Sequence variation in a nanobody directed at the nicking enzyme V.NaeI

A helical arginine, flanked by other basic residues and met by both acidic and aromatic side chains of the binder, marks the site considered here on the type II nicking enzyme V.NaeI (vsr) of Lentzea aerocolonigenes. The binder is a nanobody (VHH). All structures and binding outcomes are computational predictions, and none comes from an assay.

Target sequence: MSDKSSRAAARARAHASGTYPAPLNAGRSRNMQANRRSGTKPEAALRSALFKLGYRYRKDFLLRLGDGVKVKPDIVFTARKVAVFIDGCFWHVCPDHGRQPTTNEWYWSPKLRRNVERDRTVNQSLTNAGWRVLRVWEHEELQDAVAAVVDTLHHLEHGFDTSAED

Starting nanobody: DVQLVESGGGLVQAGGSLRLSCAASGFTFSQYYMVWGRQAPGKGREWVSDISYSGGSTYYASSVKGRFTISRDNAKNTLYLQMNNLKPEDTALYYCVKENYHDSSGEIDVWGQGTQVTVSS

Here is the predicted structure of the unmutated complex.
């Protein structure tokens, strides 16, 4: 199976369901969480990598959706209508690192449930408004996150072209 | 400025009913999930109920489910809690909360000052 086929599958899963793409390889040595030790936020790492590759985007751009819903994706490609979220593992209850809180559970447990519910509502609202939604976990490898964004943009640009035209 | 003003508390006999209101201002009310919480004397805080921005989804703590009903009127910027069949253990300071979806906005939850509910046995 080629890298192009794996990336295409990851993009399709992320786009269709608003779910997160699988890592291309296990055991990544660097990920977006690793930049936190240096004081660099995960979203800043992804933004910088995309900027260095020549991509331009809006950050912290407020999108107003139907029924008065609003959201600020971490990265917005306004012309292409691509919204990218970098989800913290705690806040969005990632399958690998999500944990039920043991301190102040009365506050955190219902709040985390509401966040997951709103993730789904935001994804659906964006999709209904013609946006493509990509969600990546903060624990993802930086290169995998970059590839997912780039593949999403290239498929929109080329009308879902296959590897034969690349 | 965000303001949340609760009202409708008071002294009531066990088995009675009260309707709490929370008047909201300083934000677009319909864009936020809203929460009722409470704190009984000498005890920790407790989540009571929450409601989605449209009112389409409601959730309740097991201790109040079937007795309490959360609702909202987005045209009046008001959150409600209908409390029926009140019990002495419902005695608490009740407060409403403007609850933020976690995203990159940096907004934090805002809590009202609360309204006292006292249920006599």

Numbering runs sequentially along each chain and follows no antibody scheme. The central arginine is target Arg114, which shares its helix with Lys111, Arg113 and Arg118. In the starting model, binder Asp50, Glu99 and Asp109 pair with this basic surface, while CDR1 reaches toward target Gly68 and Lys70.

1. The variant combining glutamate 99 to asparagine with aspartate 103 to alanine, both in CDR3, is predicted to bind more weakly than the starting design. Binder Glu99 forms salt bridges with target Lys111, Arg114 and Arg118, whereas Asp103 only grazes target Val71 and Lys72. The variant cannot be placed reliably on the target. Lost charge pairing is a plausible cause, but the mutations are not separated, and neither is kept.

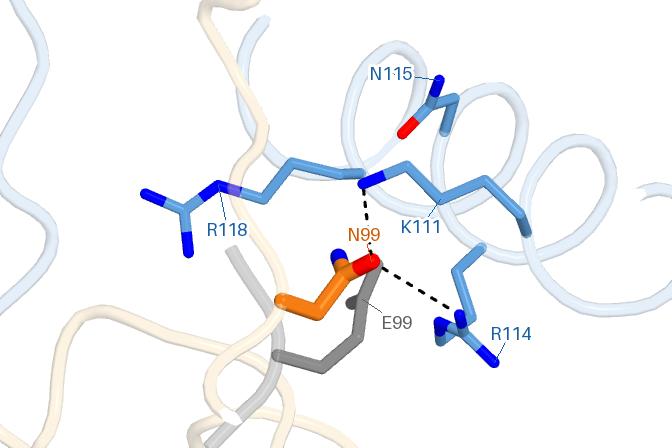
Glutamate 99 to asparagine, with the old side chain in gray, the new one in orange, and target Lys111, Arg114, Asn115 and Arg118 in blue. These views use one predicted model apiece and draw its polar contacts as dashes; some don't hold up in repeat predictions, and the text doesn't count them.

2. Valine 35 to phenylalanine in CDR1, together with glutamate 99 to glutamine, may render the nanobody a weaker binder, according to the model. Binder Val35 scarcely reaches target Arg114, and the new contacts are unknown because the modelled complex is uncertain. Glutamine preserves the length of glutamate without its charge, which again suggests, without isolating it, a need for an acid at position 99. The starting design stands.

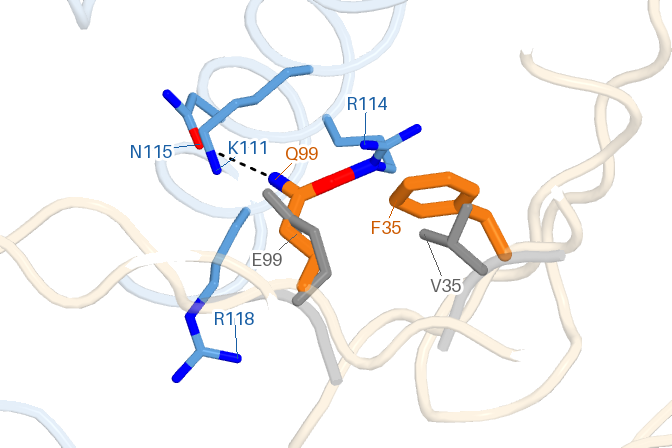
Glutamate 99 to glutamine and valine 35 to phenylalanine, with target Lys111, Arg114, Asn115 and Arg118.

3. For valine 35 to tyrosine with glutamate 99 to aspartate, we expect stronger binding than for the starting design. Binder Asp99 retains the salt bridges of glutamate, and Tyr35 lies against target Arg114. Binder Asp109 gains packing with target Tyr107, while Ser104 loses a hydrogen bond to the backbone of target Lys72. The larger ring and shorter acid may fit well together around the arginine, although neither can be credited alone. Both are carried forward.

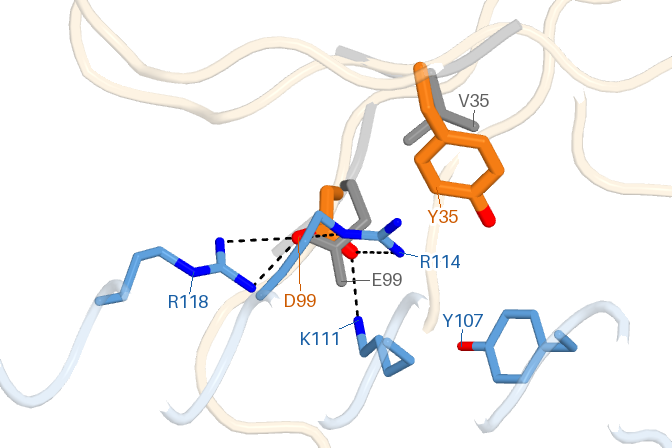
Glutamate 99 to aspartate and valine 35 to tyrosine, with target Tyr107, Lys111, Arg114 and Arg118.

4. With asparagine 100 to arginine in CDR3, predicted affinity is similar to that of the best design so far. Either residue bonds to target Lys111 through its own backbone, so the longer side chain appears to add nothing. Framework Arg45 picks up contacts with target Ser17 and Gly18 without evident benefit, and Asn100 stays.

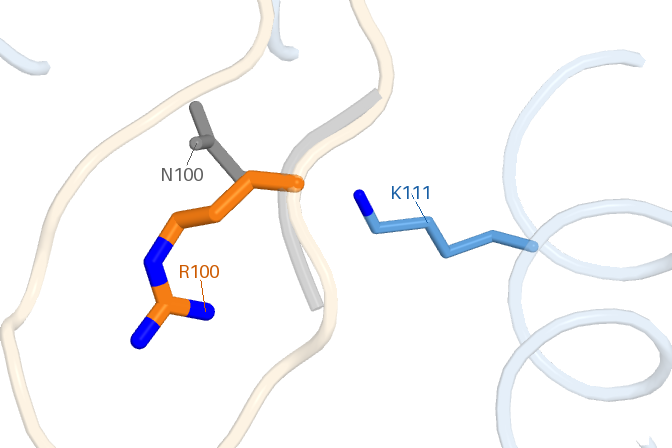
Asparagine 100 to arginine beside target Lys111, with the previous binder overlaid on the new pose.

5. Glutamine 31 to asparagine in CDR1 yields a binder computed to be about equivalent to the best design so far. The shorter amide still rests on target Gly68 and Lys70 but loses the hydrogen bond to the lysine. Elsewhere, binder Asp103 gains a salt bridge with target Arg11, and Tyr59 loses its bond to target Glu117. These changes may offset one another, and the mutation is not retained.

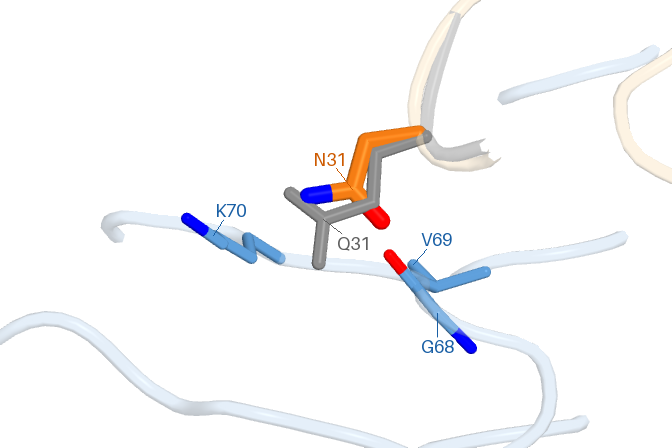
Glutamine 31 to asparagine near target Gly68, Val69 and Lys70, with the previous binder overlaid on the new pose.

6. Glutamine 31 to glutamate is expected to improve binding. Binder Glu31 keeps the same packing and forms salt bridges with target Arg64 and Lys70, while its neighbour Tyr32 gains a hydrogen bond to that lysine. Since glutamate matches glutamine in size and neutral asparagine brings no gain, charge is the likely reason. Glu31 joins the best design so far.

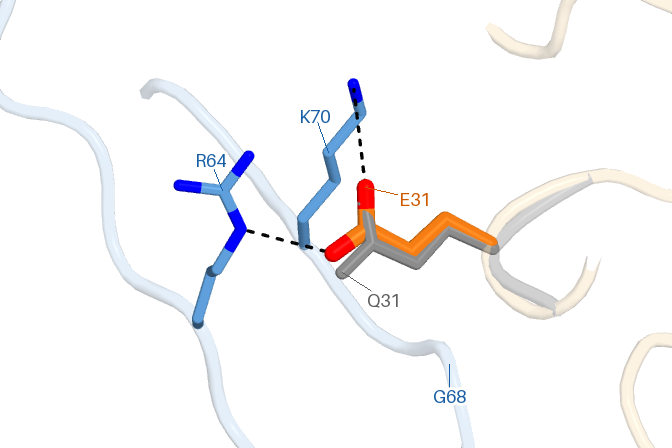
Glutamine 31 to glutamate near target Arg64, Gly68 and Lys70, with the previous binder overlaid on the new pose.

7. The aspartate 103 to valine variant is predicted to bind on par with the best design so far. Binder Asp103 here only brushes target Trp91, whereas valine makes a hydrophobic contact with target Phe85. Further contacts appear at the target's amino terminus. The added packing does not explain the unchanged outcome, and Asp103 remains.

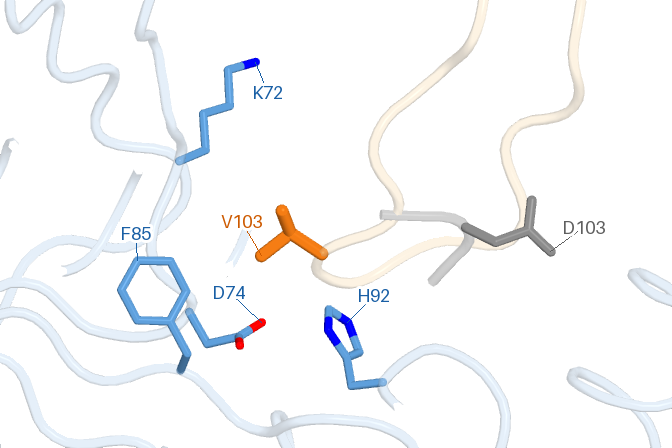
Aspartate 103 to valine among target Lys72, Asp74, Phe85 and His92, with the previous binder overlaid on the new pose.

8. Asparagine 100 to glutamate leaves the nanobody about equally potent in modelled binding. The backbone bond to target Lys111 persists, but the acid forms no salt bridge with it, so proximity to a basic residue seems insufficient. New hydrogen bonds from binder Tyr101 and Asp103 bring no clear advantage, and the mutation is set aside.

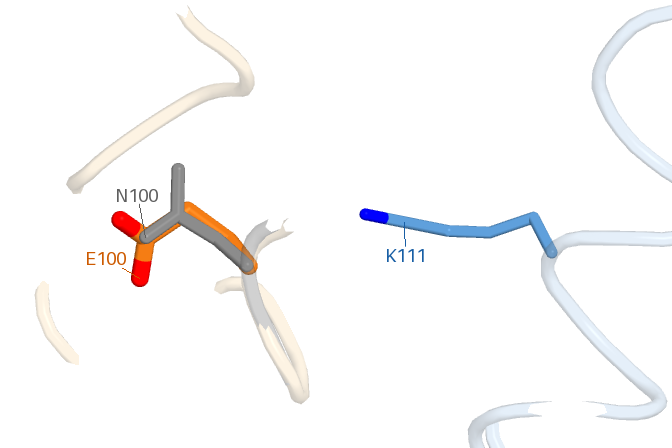
Asparagine 100 to glutamate beside target Lys111.

9. For aspartate 109 to tryptophan in CDR3, we expect far weaker binding than for the best design so far. Binder Asp109 forms a salt bridge with target Lys111 and both touches and hydrogen-bonds to target Tyr107. With tryptophan, no dependable binding geometry emerges. The bulky, neutral ring cannot pair with the lysine and may also crowd the site. Asp109 is kept.

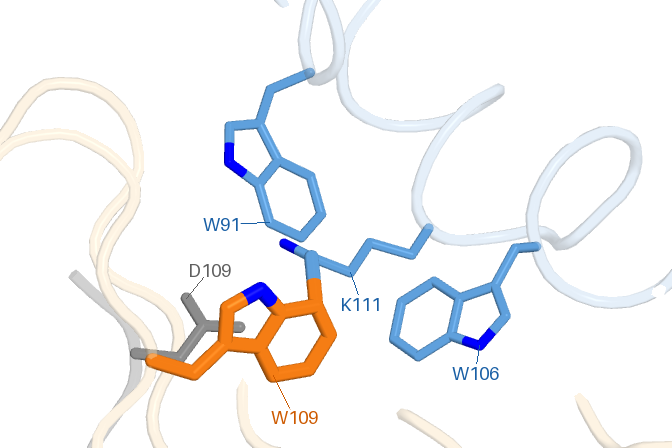
Aspartate 109 to tryptophan near target Trp91, Trp106 and Lys111, with the previous binder overlaid on the new pose.

10. With asparagine 100 to glutamine, computed affinity is similar to that of the best design so far. The residue's backbone now bonds to target Tyr20 as well as Lys111. Binder Ser104 gains contacts with target Pro73 and Asp74, while Asp109 trades packing against target Tyr107 for a bond to target Tyr20. The rearrangement appears neutral overall and is not carried forward.

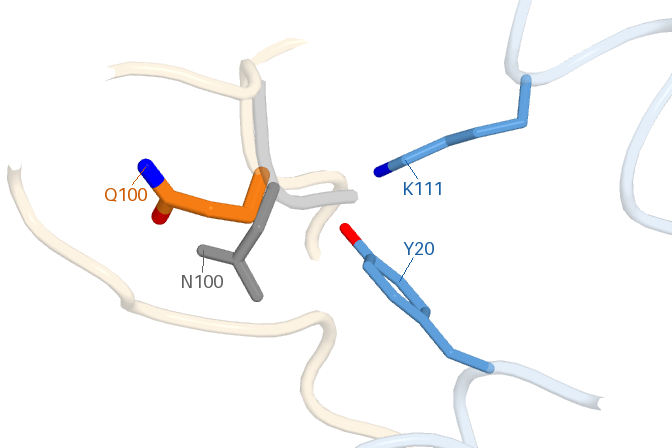
Asparagine 100 to glutamine with target Tyr20 and Lys111.

11. Asparagine 100 to threonine is predicted to yield a tighter binder. Its backbone bonds to target Arg118 in addition to Lys111, and its hydroxyl also bonds to the lysine. Binder Ser104 gains contacts with target Lys72 and Pro73. Asparagine, arginine, glutamate and glutamine all engage the target only through their backbone here, so a well-placed hydroxyl plausibly makes the difference. Thr100 is adopted.

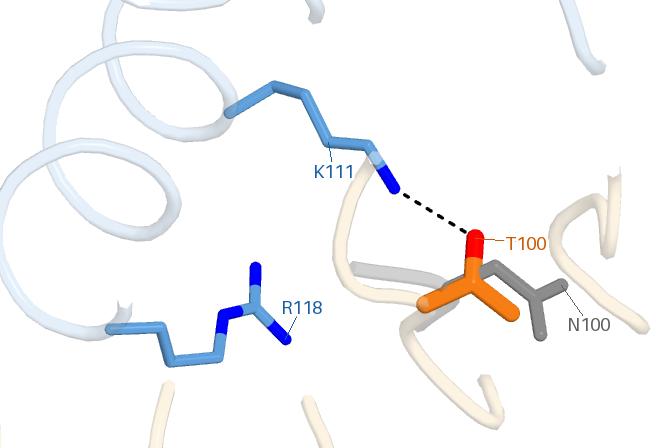
Asparagine 100 to threonine with target Lys111 and Arg118.

12. Tyrosine 101 to glutamate in CDR3 is expected to weaken binding greatly. The tyrosine nestles among target Val71, His92, Asn115, Arg118, Asp119 and Val122, and hydrogen-bonds to target Asp119 and Arg135. Glutamate contacts only Arg118 of this pocket, the nanobody shifts, and binder Glu31 exchanges its bridge to target Arg64 for one to Lys70. A smaller, charged side chain probably leaves the pocket unfilled and may repel target Asp119. Tyr101 is retained.

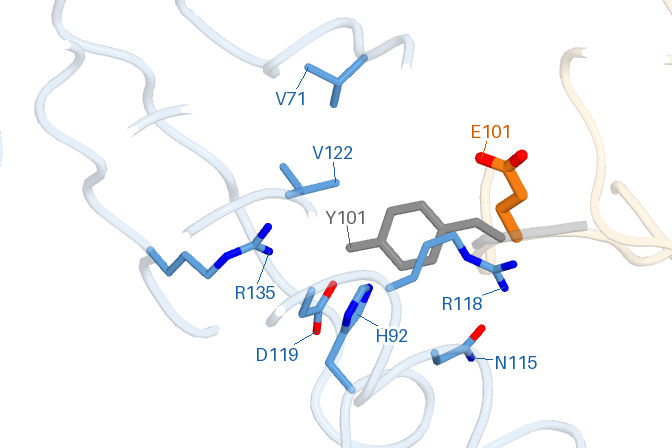
Tyrosine 101 to glutamate among target Val71, His92, Asn115, Arg118, Asp119, Val122 and Arg135.

13. The serine 104 to glutamine variant is predicted to bind more weakly than the best design so far. Binder Ser104, in CDR3, hydrogen-bonds to the backbone of target Lys72 and Pro73 and sits against target Lys72 and Asp74. Glutamine holds no persistent contact, suggesting that this close approach suits a small side chain. Serine stays.

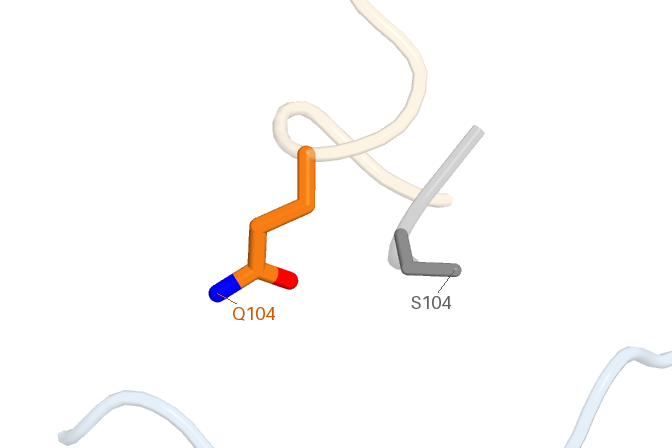
Serine 104 to glutamine, with the previous binder overlaid on the new pose and no target residue near enough to draw.

14. Aspartate 103 to glutamine may render the nanobody less potent in predicted binding than the best design so far. In this round binder Asp103 lies against target Val71 and Lys72 and bonds to the lysine's backbone. Glutamine keeps a backbone bond there and reaches target Phe85, Asp87, His92 and Arg135, but binder Tyr32, Tyr33 and Tyr101 each lose some packing. Those losses may outweigh the gains, although the contacts do not settle the matter. The mutation is dropped.

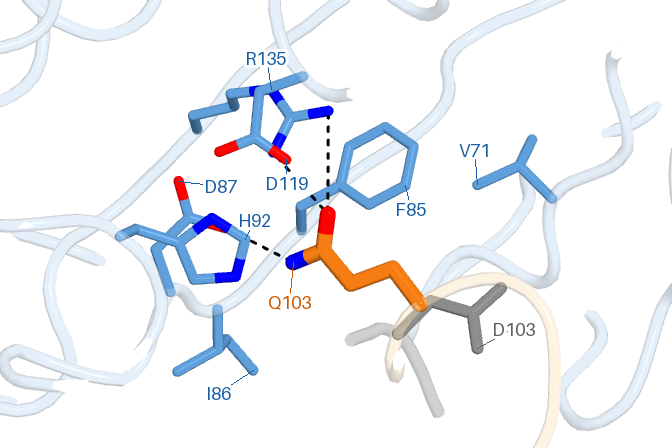
Aspartate 103 to glutamine among target Val71, Phe85, Asp87, His92 and Arg135.

The best design overall is that of round 11, which carries Glu31, Tyr35, Asp99 and Thr100. Its interface is modelled with confidence, and it ranks far above the starting design in predicted binding.

Final nanobody: DVQLVESGGGLVQAGGSLRLSCAASGFTFSEYYMYWGRQAPGKGREWVSDISYSGGSTYYASSVKGRFTISRDNAKNTLYLQMNNLKPEDTALYYCVKDTYHDSSGEIDVWGQGTQVTVSS

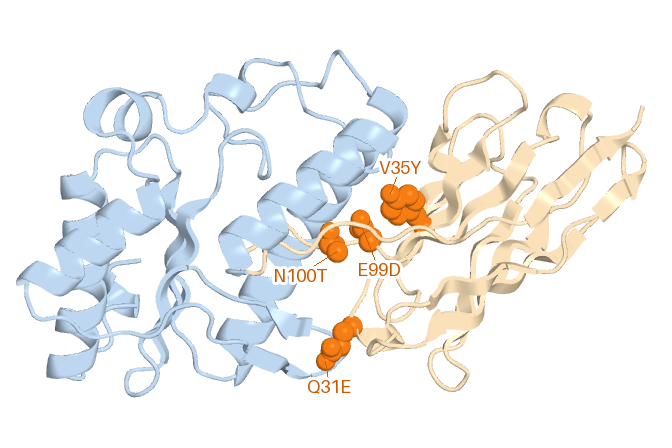
The whole final complex, with the target in pale blue, the binder in pale orange and the side chains that differ from the start as orange spheres.

The predictions favor a binder that meets the target's basic helix with acids at positions 50, 99 and 109, and meets target Arg64 and Lys70 with glutamate at 31. Aromatic packing complements these charges: binder Tyr33 and Tyr35 lie against target Arg114, though Tyr35 is assessed only together with Asp99, and binder Tyr101 fills the pocket beside target Val122. Small hydroxyl residues suit the closely fitting parts of CDR3, with threonine at 100 and serine at 104. The predictions disfavor tryptophan at 109, glutamate at 101, glutamine at 103 or 104 and, on the evidence of paired mutations only, a neutral amide at 99.